The surface this nanobody covers spans β-strands and a neighbouring helix of a DUF6894 domain-containing protein from Mesorhizobium, and mixes hydrophobic side chains with many acidic ones. Nothing here has been measured: the structures and all effects on binding are a model's predictions.

Target sequence: MSNYRFEVIRNGQWLGDAWVDLGSLSEMRREALKALHDIAVDEMASSDLDETVTVSVHDEVGRPVYSATLSVSQTLPAIHHVGR

Starting nanobody: QVQLVESGGGLVQAGDSLRLSCAASGRTFSNNYMGWFRQALGKEREFVAVIIVNIGMKYYTDSVKGRFTISRDNAKNTVYLQMNSLKPEDTAVYYCARGESFDPRTYSPPEDYIYWGQGTQVTVSS

Numbering runs sequentially along each chain and follows no antibody scheme. Replacements are always in the binder, and target residues are identified as such. In the starting model, CDR2 reaches both the strands and the helix, CDR3 lies around target Asp21, Glu27 and Glu31, and CDR1 touches target Trp19. Framework Arg72 forms a salt bridge with target Glu43. Each mutant is built on and compared with the reference, the best design up to that point.

Predicted binding after p.Gly56Glu and p.Asp103Thr is worse than that of the reference. Gly56 in CDR2 grazes target Asp38, and Asp103 in CDR3 grazes target Met1 and Asp21. The mutant cannot be placed reliably. A glutamate beside the acidic helix might be repelled, but the two effects are not separated.

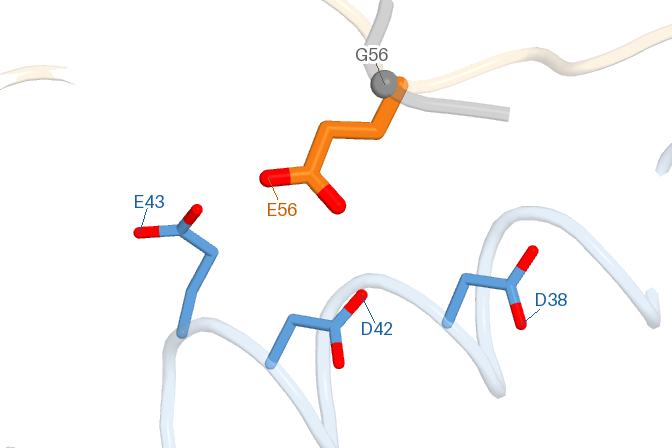
Replacement p.Gly56Glu near target Asp38, Asp42 and Glu43, with the old side chain gray, the new one orange and target residues blue. Here and below, any dashes link polar atoms that lie close in one sampled model; the text counts only contacts that most of the models share.

The mutant with p.Met57Tyr, p.Phe102Leu and p.Arg105Thr behaves in the model as a compromised binder. In the reference, Met57 of CDR2 rests against target Phe6, Glu31 and Ala35. In CDR3, Phe102 makes a backbone hydrogen bond with target Asp21, and Arg105 lies against target Met1 and Glu27. No dependable complex emerges. Crowding by tyrosine or loss of positive charge could contribute.

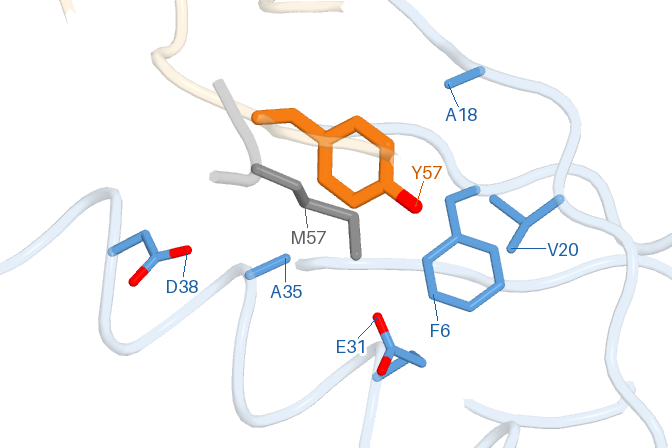
Replacement p.Met57Tyr with target Phe6, Glu31, Ala35 and Asp38.

Against the target, the mutant combining p.Asn31Pro, p.Tyr59Lys and p.Ser101Thr is predicted to perform worse than the reference. Asn31 of CDR1 contacts target Trp19, Tyr59 of CDR2 hydrogen-bonds to target Glu31 and leans on Lys34, and Ser101 of CDR3 hydrogen-bonds to target Asp21. The new binding mode is uncertain. Lysine would trade a packing ring for a like charge beside target Lys34, though proline or threonine could equally disturb their loops.

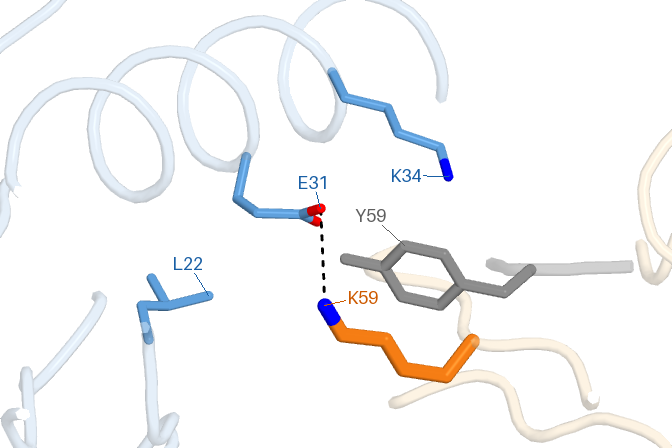
Replacement p.Tyr59Lys with target Leu22, Glu31 and Lys34.

With p.Ile55Phe and p.Phe102Tyr, computed binding is poorer than that of the reference. Ile55 of CDR2 sits on target Val8, Asp17 and Ala18, while Phe102 meets the backbone of target Asp21. Both side chains grow and may fit less easily against the strands, but the model gives no trustworthy arrangement to inspect.

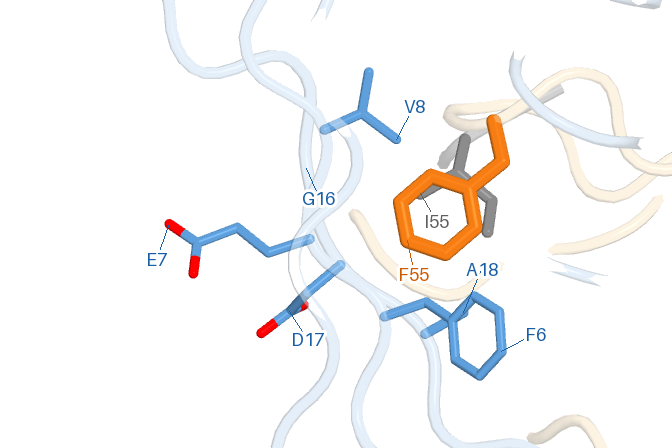
Replacement p.Ile55Phe with target Phe6, Val8, Asp17 and Ala18.

Mutant p.Phe102Ile is modelled as a compromised binder. Its position on the target is unresolved, and the original contact does not explain why, since isoleucine has the same backbone groups to offer target Asp21. The β-branched side chain may alter how CDR3 presents them.

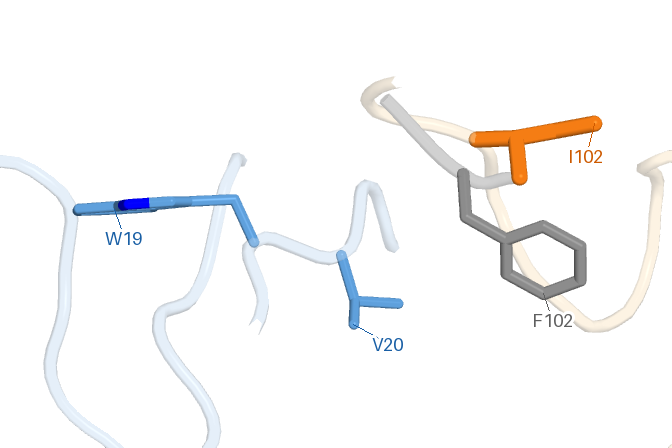
Replacement p.Phe102Ile beside target Trp19 and Val20.

The p.Ser101Asn mutant is expected to perform on par with the reference. The serine's hydrogen bond to target Asp21 disappears, and asparagine finds no lasting partner. The salt bridge from binder Arg72 to target Glu43 also goes, suggesting that neither interaction is decisive here.

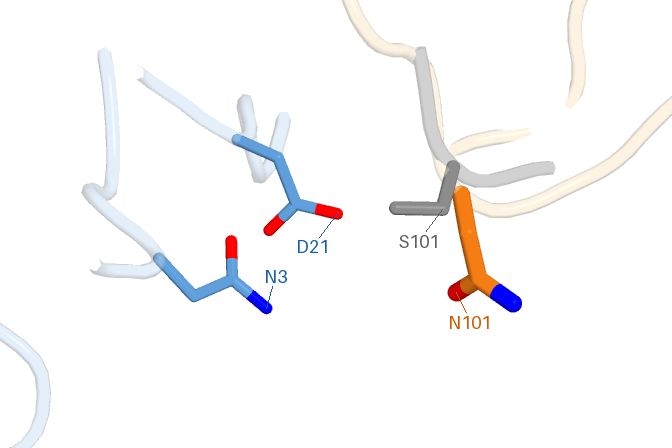
Replacement p.Ser101Asn with target Asn3 and Asp21.

Modelled binding after p.Gly56Asn and p.Lys58Arg is worse than that of the reference. Lys58 of CDR2 makes backbone hydrogen bonds with target Lys34 and Asp38 and a salt bridge with Asp42, while Gly56 skims target Asp38. The mutant has no well-defined placement. Arginine preserves the charge, so the side chain added at 56 is a plausible, unproven cause.

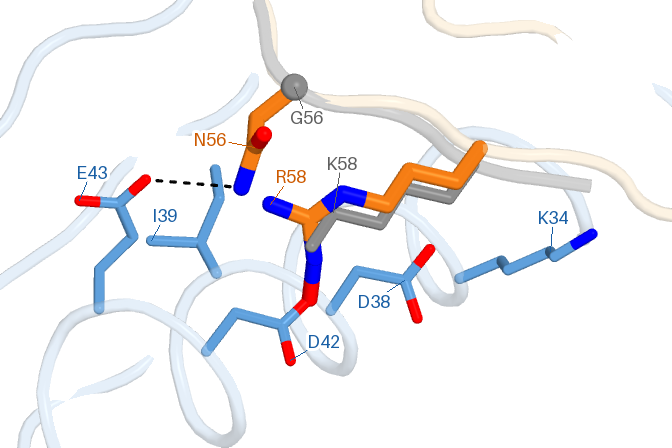
Replacements p.Lys58Arg and p.Gly56Asn with target Lys34, Asp38, Asp42 and Glu43.

Mutant p.Met57Leu behaves as an improved binder in the prediction. Methionine contacts target Phe6, Glu31 and Ala35, whereas leucine settles against Lys34 and Ala35 on the target helix, and binder Ile55 now reaches target Phe6. The shorter, less flexible side chain appears to let these two hydrophobic residues share the space between helix and strands more effectively. Leu57 is carried forward.

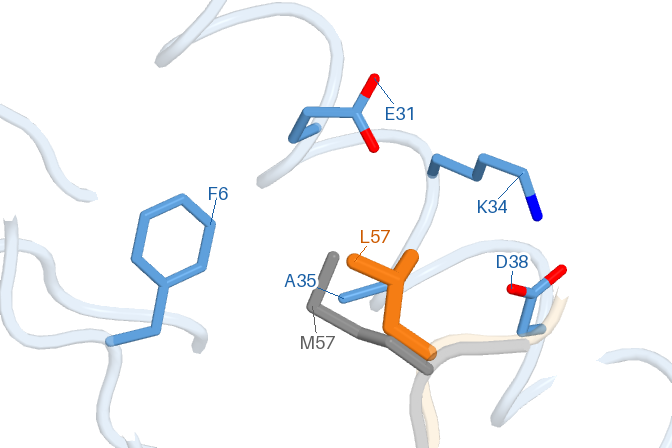
Replacement p.Met57Leu with target Phe6, Glu31, Lys34 and Ala35.

The mutant carrying p.Ile55Thr, p.Phe102Ser and p.Asp103Glu is predicted to perform about as well as the reference. It binds in a different orientation, however. Thr55 lies on target Val8, Leu15 and Gly16, giving up the isoleucine's contacts with target Phe6, Asp17 and Ala18. Ser102 loses the backbone bond to target Asp21 and only brushes Asp17, while Glu103 drifts from target Met1 and Asp21 toward Trp19. The tie therefore says little about tolerance in the original orientation, and the reference stays.

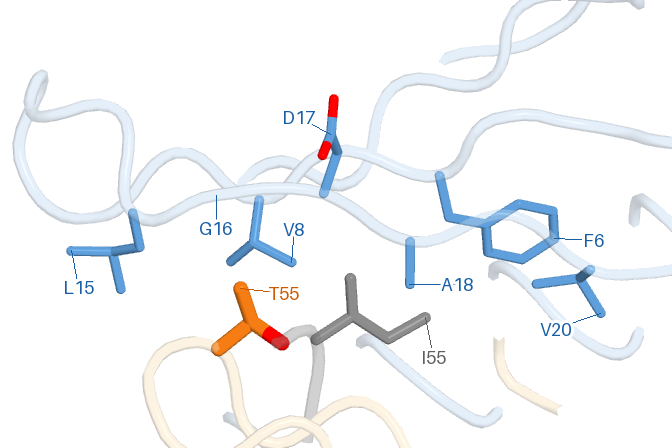
Replacement p.Ile55Thr with target Phe6, Val8, Leu15, Gly16, Asp17 and Ala18.

Computed binding after p.Asp103Asn is on par with that of the reference. Both residues make only marginal contact with target Met1 and Asp21, and binder Arg105 leaves target Met1. Removing a negative charge near an aspartate is chemically reasonable, but it brings no evident gain here and is not retained.

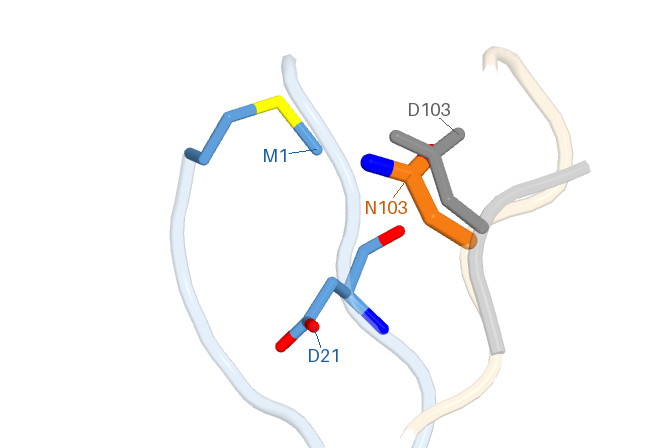
Replacement p.Asp103Asn with target Met1 and Asp21.

The mutant with p.Lys58Arg and p.Pro109Leu is modelled as an improved binder. Arg58 keeps the lysine's backbone bonds to target Lys34 and Asp38 and its salt bridge to Asp42, and adds one to target Glu43. A broad guanidinium group suits such adjacent carboxylates. Binder Asn31 also gains contact with target Ala18. Position 109 in CDR3 has no persistent target contact before or after, so arginine is the likelier contributor, although it is not tested alone. Both replacements enter the reference.

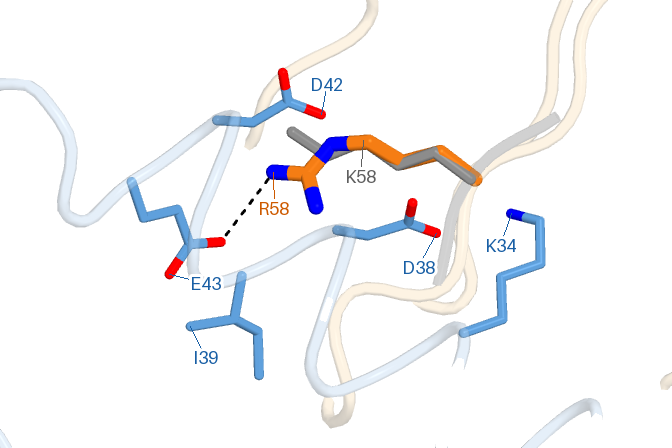
Replacement p.Lys58Arg with target Lys34, Asp38, Asp42 and Glu43.

Against the target, p.Asn54Gly is expected to perform better than the reference. Asn54 in CDR2 lies on target Gly16 and Asp17 and hydrogen-bonds to the latter's backbone, whereas glycine only skims target Val8 and Leu15 to Asp17. Binder Asn31 also lets go of target Ala18. These losses do not explain the gain; glycine may allow a more comfortable turn beside the strand. Gly54 is kept.

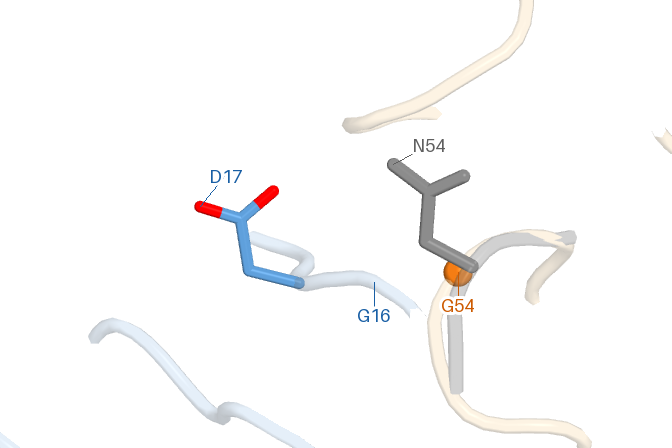
Replacement p.Asn54Gly with target Gly16 and Asp17.

Predicted binding after p.Gly54Phe, p.Tyr59Phe and p.Arg105Lys is far worse than that of the reference. No reliable complex is obtained. A large ring replaces the glycine next to target Leu15 to Asp17, position 59 loses the hydroxyl that bonds to target Glu31, and lysine replaces the arginine paired with target Glu27. Crowding at 54 would fit the preference for glycine over asparagine, but any of the three may contribute.

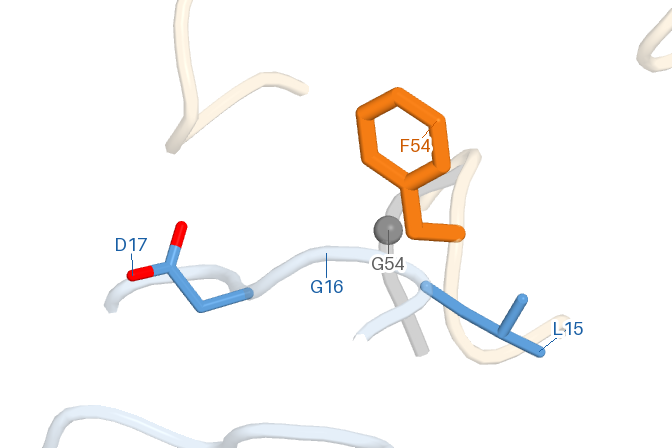
Replacement p.Gly54Phe with target Leu15, Gly16 and Asp17.

The mutant with p.Ser101Asn and p.Asp103Asn behaves in the model as a binder equivalent to the reference. Ser101, which by now hydrogen-bonds to target Asn3, gives way to an asparagine in loose contact with target Asn3, Trp19 and Asp21. Asn103 removes a like charge close to target Asp21 but touches it only lightly, and binder Asn31 regains target Ala18. Gains and losses may cancel, and the reference is unchanged.

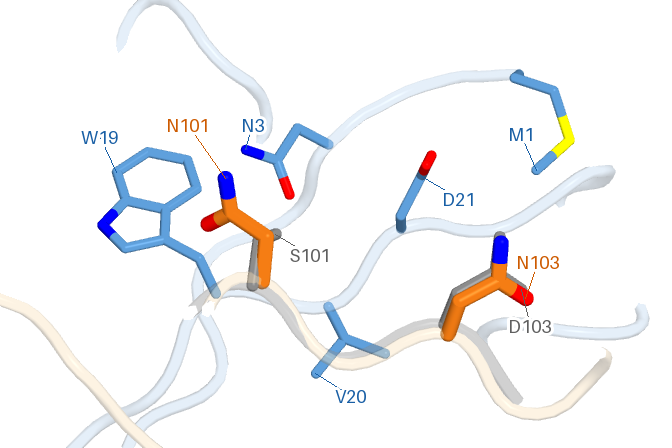
Replacements p.Ser101Asn and p.Asp103Asn with target Met1, Asn3, Trp19 and Asp21.

The mutant combining p.Asn31Arg, p.Ser101Asn and p.Asp103Asn is predicted to outperform the reference. Asn101 again gives up the hydrogen bond to target Asn3, neutral Asn103 rests against target Asp21, and binder Arg105 gains a salt bridge to that aspartate. Only Arg31 distinguishes this mutant from the previous one, so it appears to tip the balance in this background. Yet it has no stable target contact, where Asn31 grazed target Ala18. Its effect may be indirect, through loop arrangement or longer-range attraction to the acidic surface. All three replacements are carried forward.

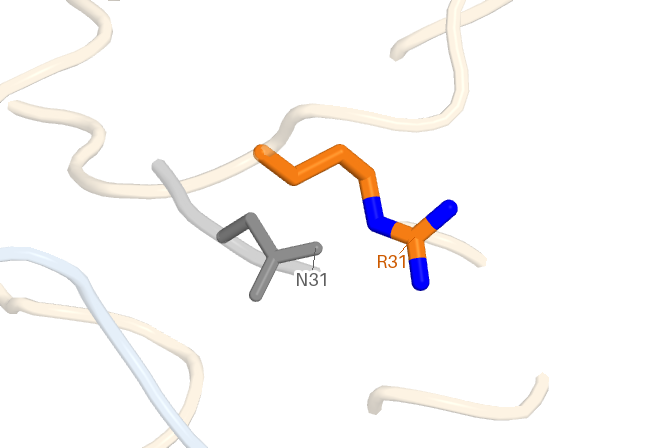
Replacement p.Asn31Arg, with the old binder laid onto the new pose and no target residue close enough to draw.

With p.Phe29Leu, p.Asn32Tyr and p.Pro110Ser, expected binding is far worse than that of the reference. None of the original residues, in CDR1 at 29 and 32 and CDR3 at 110, touches the target consistently, yet the mutant cannot be positioned with confidence. Direct contacts offer no explanation; these residues may support the shape of the loops.

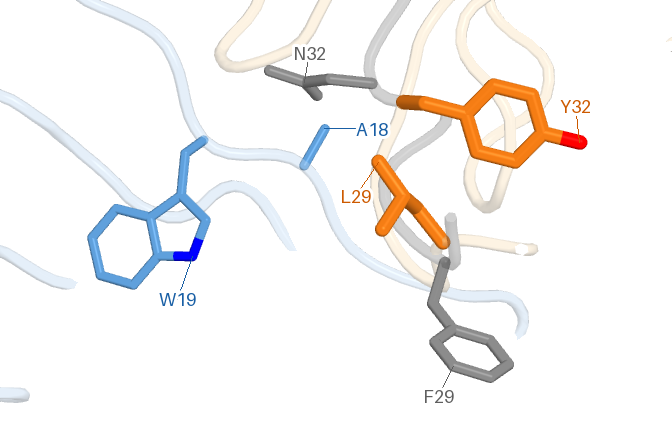
Replacements p.Asn32Tyr and p.Phe29Leu with target Ala18 and Trp19.

Mutant p.Tyr107Arg is modelled as a binder equivalent to the reference. Neither side chain at this CDR3 position holds onto the target. Nearby, binder Pro104 exchanges target Glu27 for Leu22, and binder Arg105 loses its hydrogen bond and salt bridge to target Asp21. Extra positive charge is evidently not enough in itself, and Tyr107 remains.

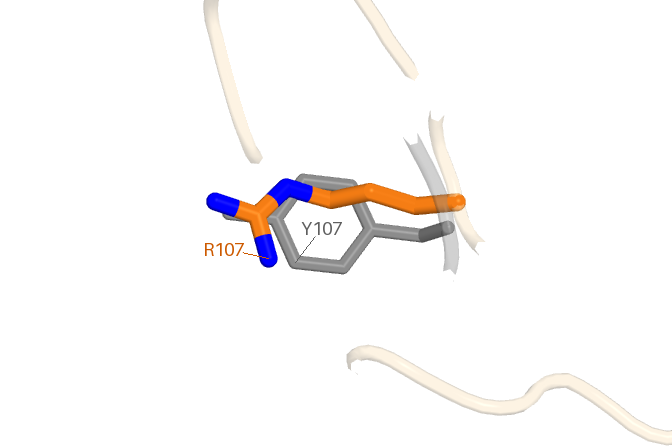
Replacement p.Tyr107Arg, with no target residue close enough to draw.

Against the target, the mutant with p.Gly56His and p.Pro104Tyr is predicted to perform far worse than the reference. Histidine presses on target Ile39 and Glu43, which glycine merely approaches. In CDR3, Pro104 rests on target Glu27 and Glu31, whereas tyrosine contacts target Met1, Leu22 and Glu27 and hydrogen-bonds to Glu27 and the Asp21 backbone. Binder Phe102 also reaches target Val20. However, binder Arg58 loses its backbone bond to target Asp38 and its packing against Asp42 and Glu43. The added bulk may lift CDR2 from the helix at a cost the new contacts cannot repay.

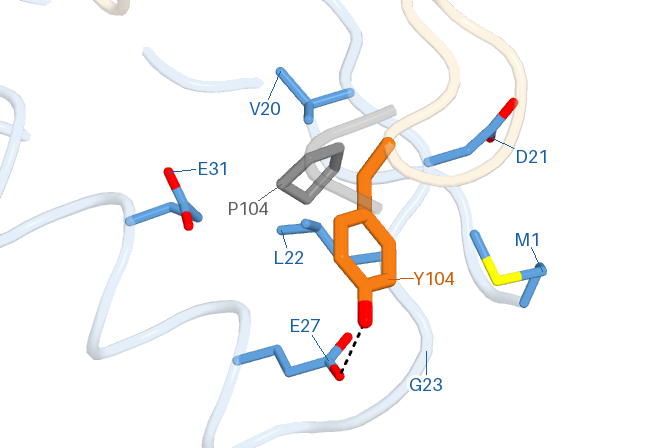
Replacement p.Pro104Tyr with target Met1, Asp21, Leu22, Glu27 and Glu31.

The best design overall carries p.Asn31Arg, p.Asn54Gly, p.Met57Leu, p.Lys58Arg, p.Ser101Asn, p.Asp103Asn and p.Pro109Leu. It is predicted to bind far better than the starting nanobody, with a confidently modelled interface.

Final nanobody: QVQLVESGGGLVQAGDSLRLSCAASGRTFSRNYMGWFRQALGKEREFVAVIIVGIGLRYYTDSVKGRFTISRDNAKNTVYLQMNSLKPEDTAVYYCARGENFNPRTYSLPEDYIYWGQGTQVTVSS

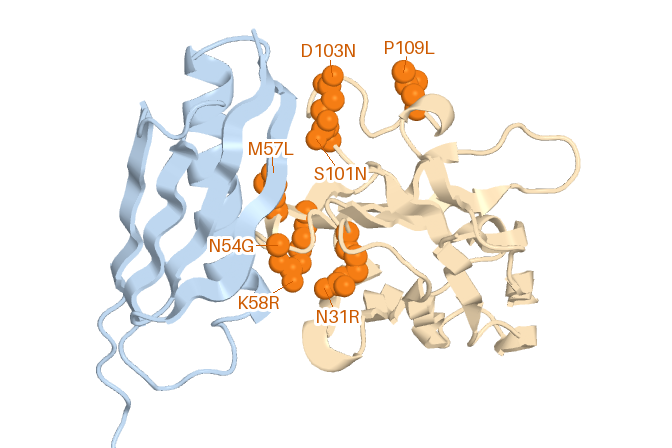
The whole final complex, with the target pale blue, the binder pale orange and side chains differing from the start as orange spheres.

For this target, the predictions favor a CDR2 with aliphatic side chains between strands and helix: Ile55 on target Phe6, Val8, Asp17 and Ala18, and Leu57 on target Lys34 and Ala35. Glycine is preferred at 54. Along the helix, the favored design pairs Arg58 with target Asp42 and Glu43, framework Arg72 with target Glu43, and the Tyr59 hydroxyl with target Glu31. In CDR3, Phe102 bonds backbone to backbone with target Trp19 and Asp21, Pro104 rests on target Glu27 and Glu31, and Arg105 bridges target Asp21 and Glu27. Neutral asparagines at 101 and 103 are tolerated, and are favored when accompanied by Arg31.

The predictions argue against isoleucine at 102 and, less directly because other replacements accompany them, against any of the side chains tried at 56, aromatic bulk at 54, 55, 57 or 104, and replacing Tyr59 or Arg105. They also caution against changing Phe29, Asn32 and Pro110 together, despite their lack of steady target contact, and against adding contacts at the expense of the hold that Arg58 has on the target helix.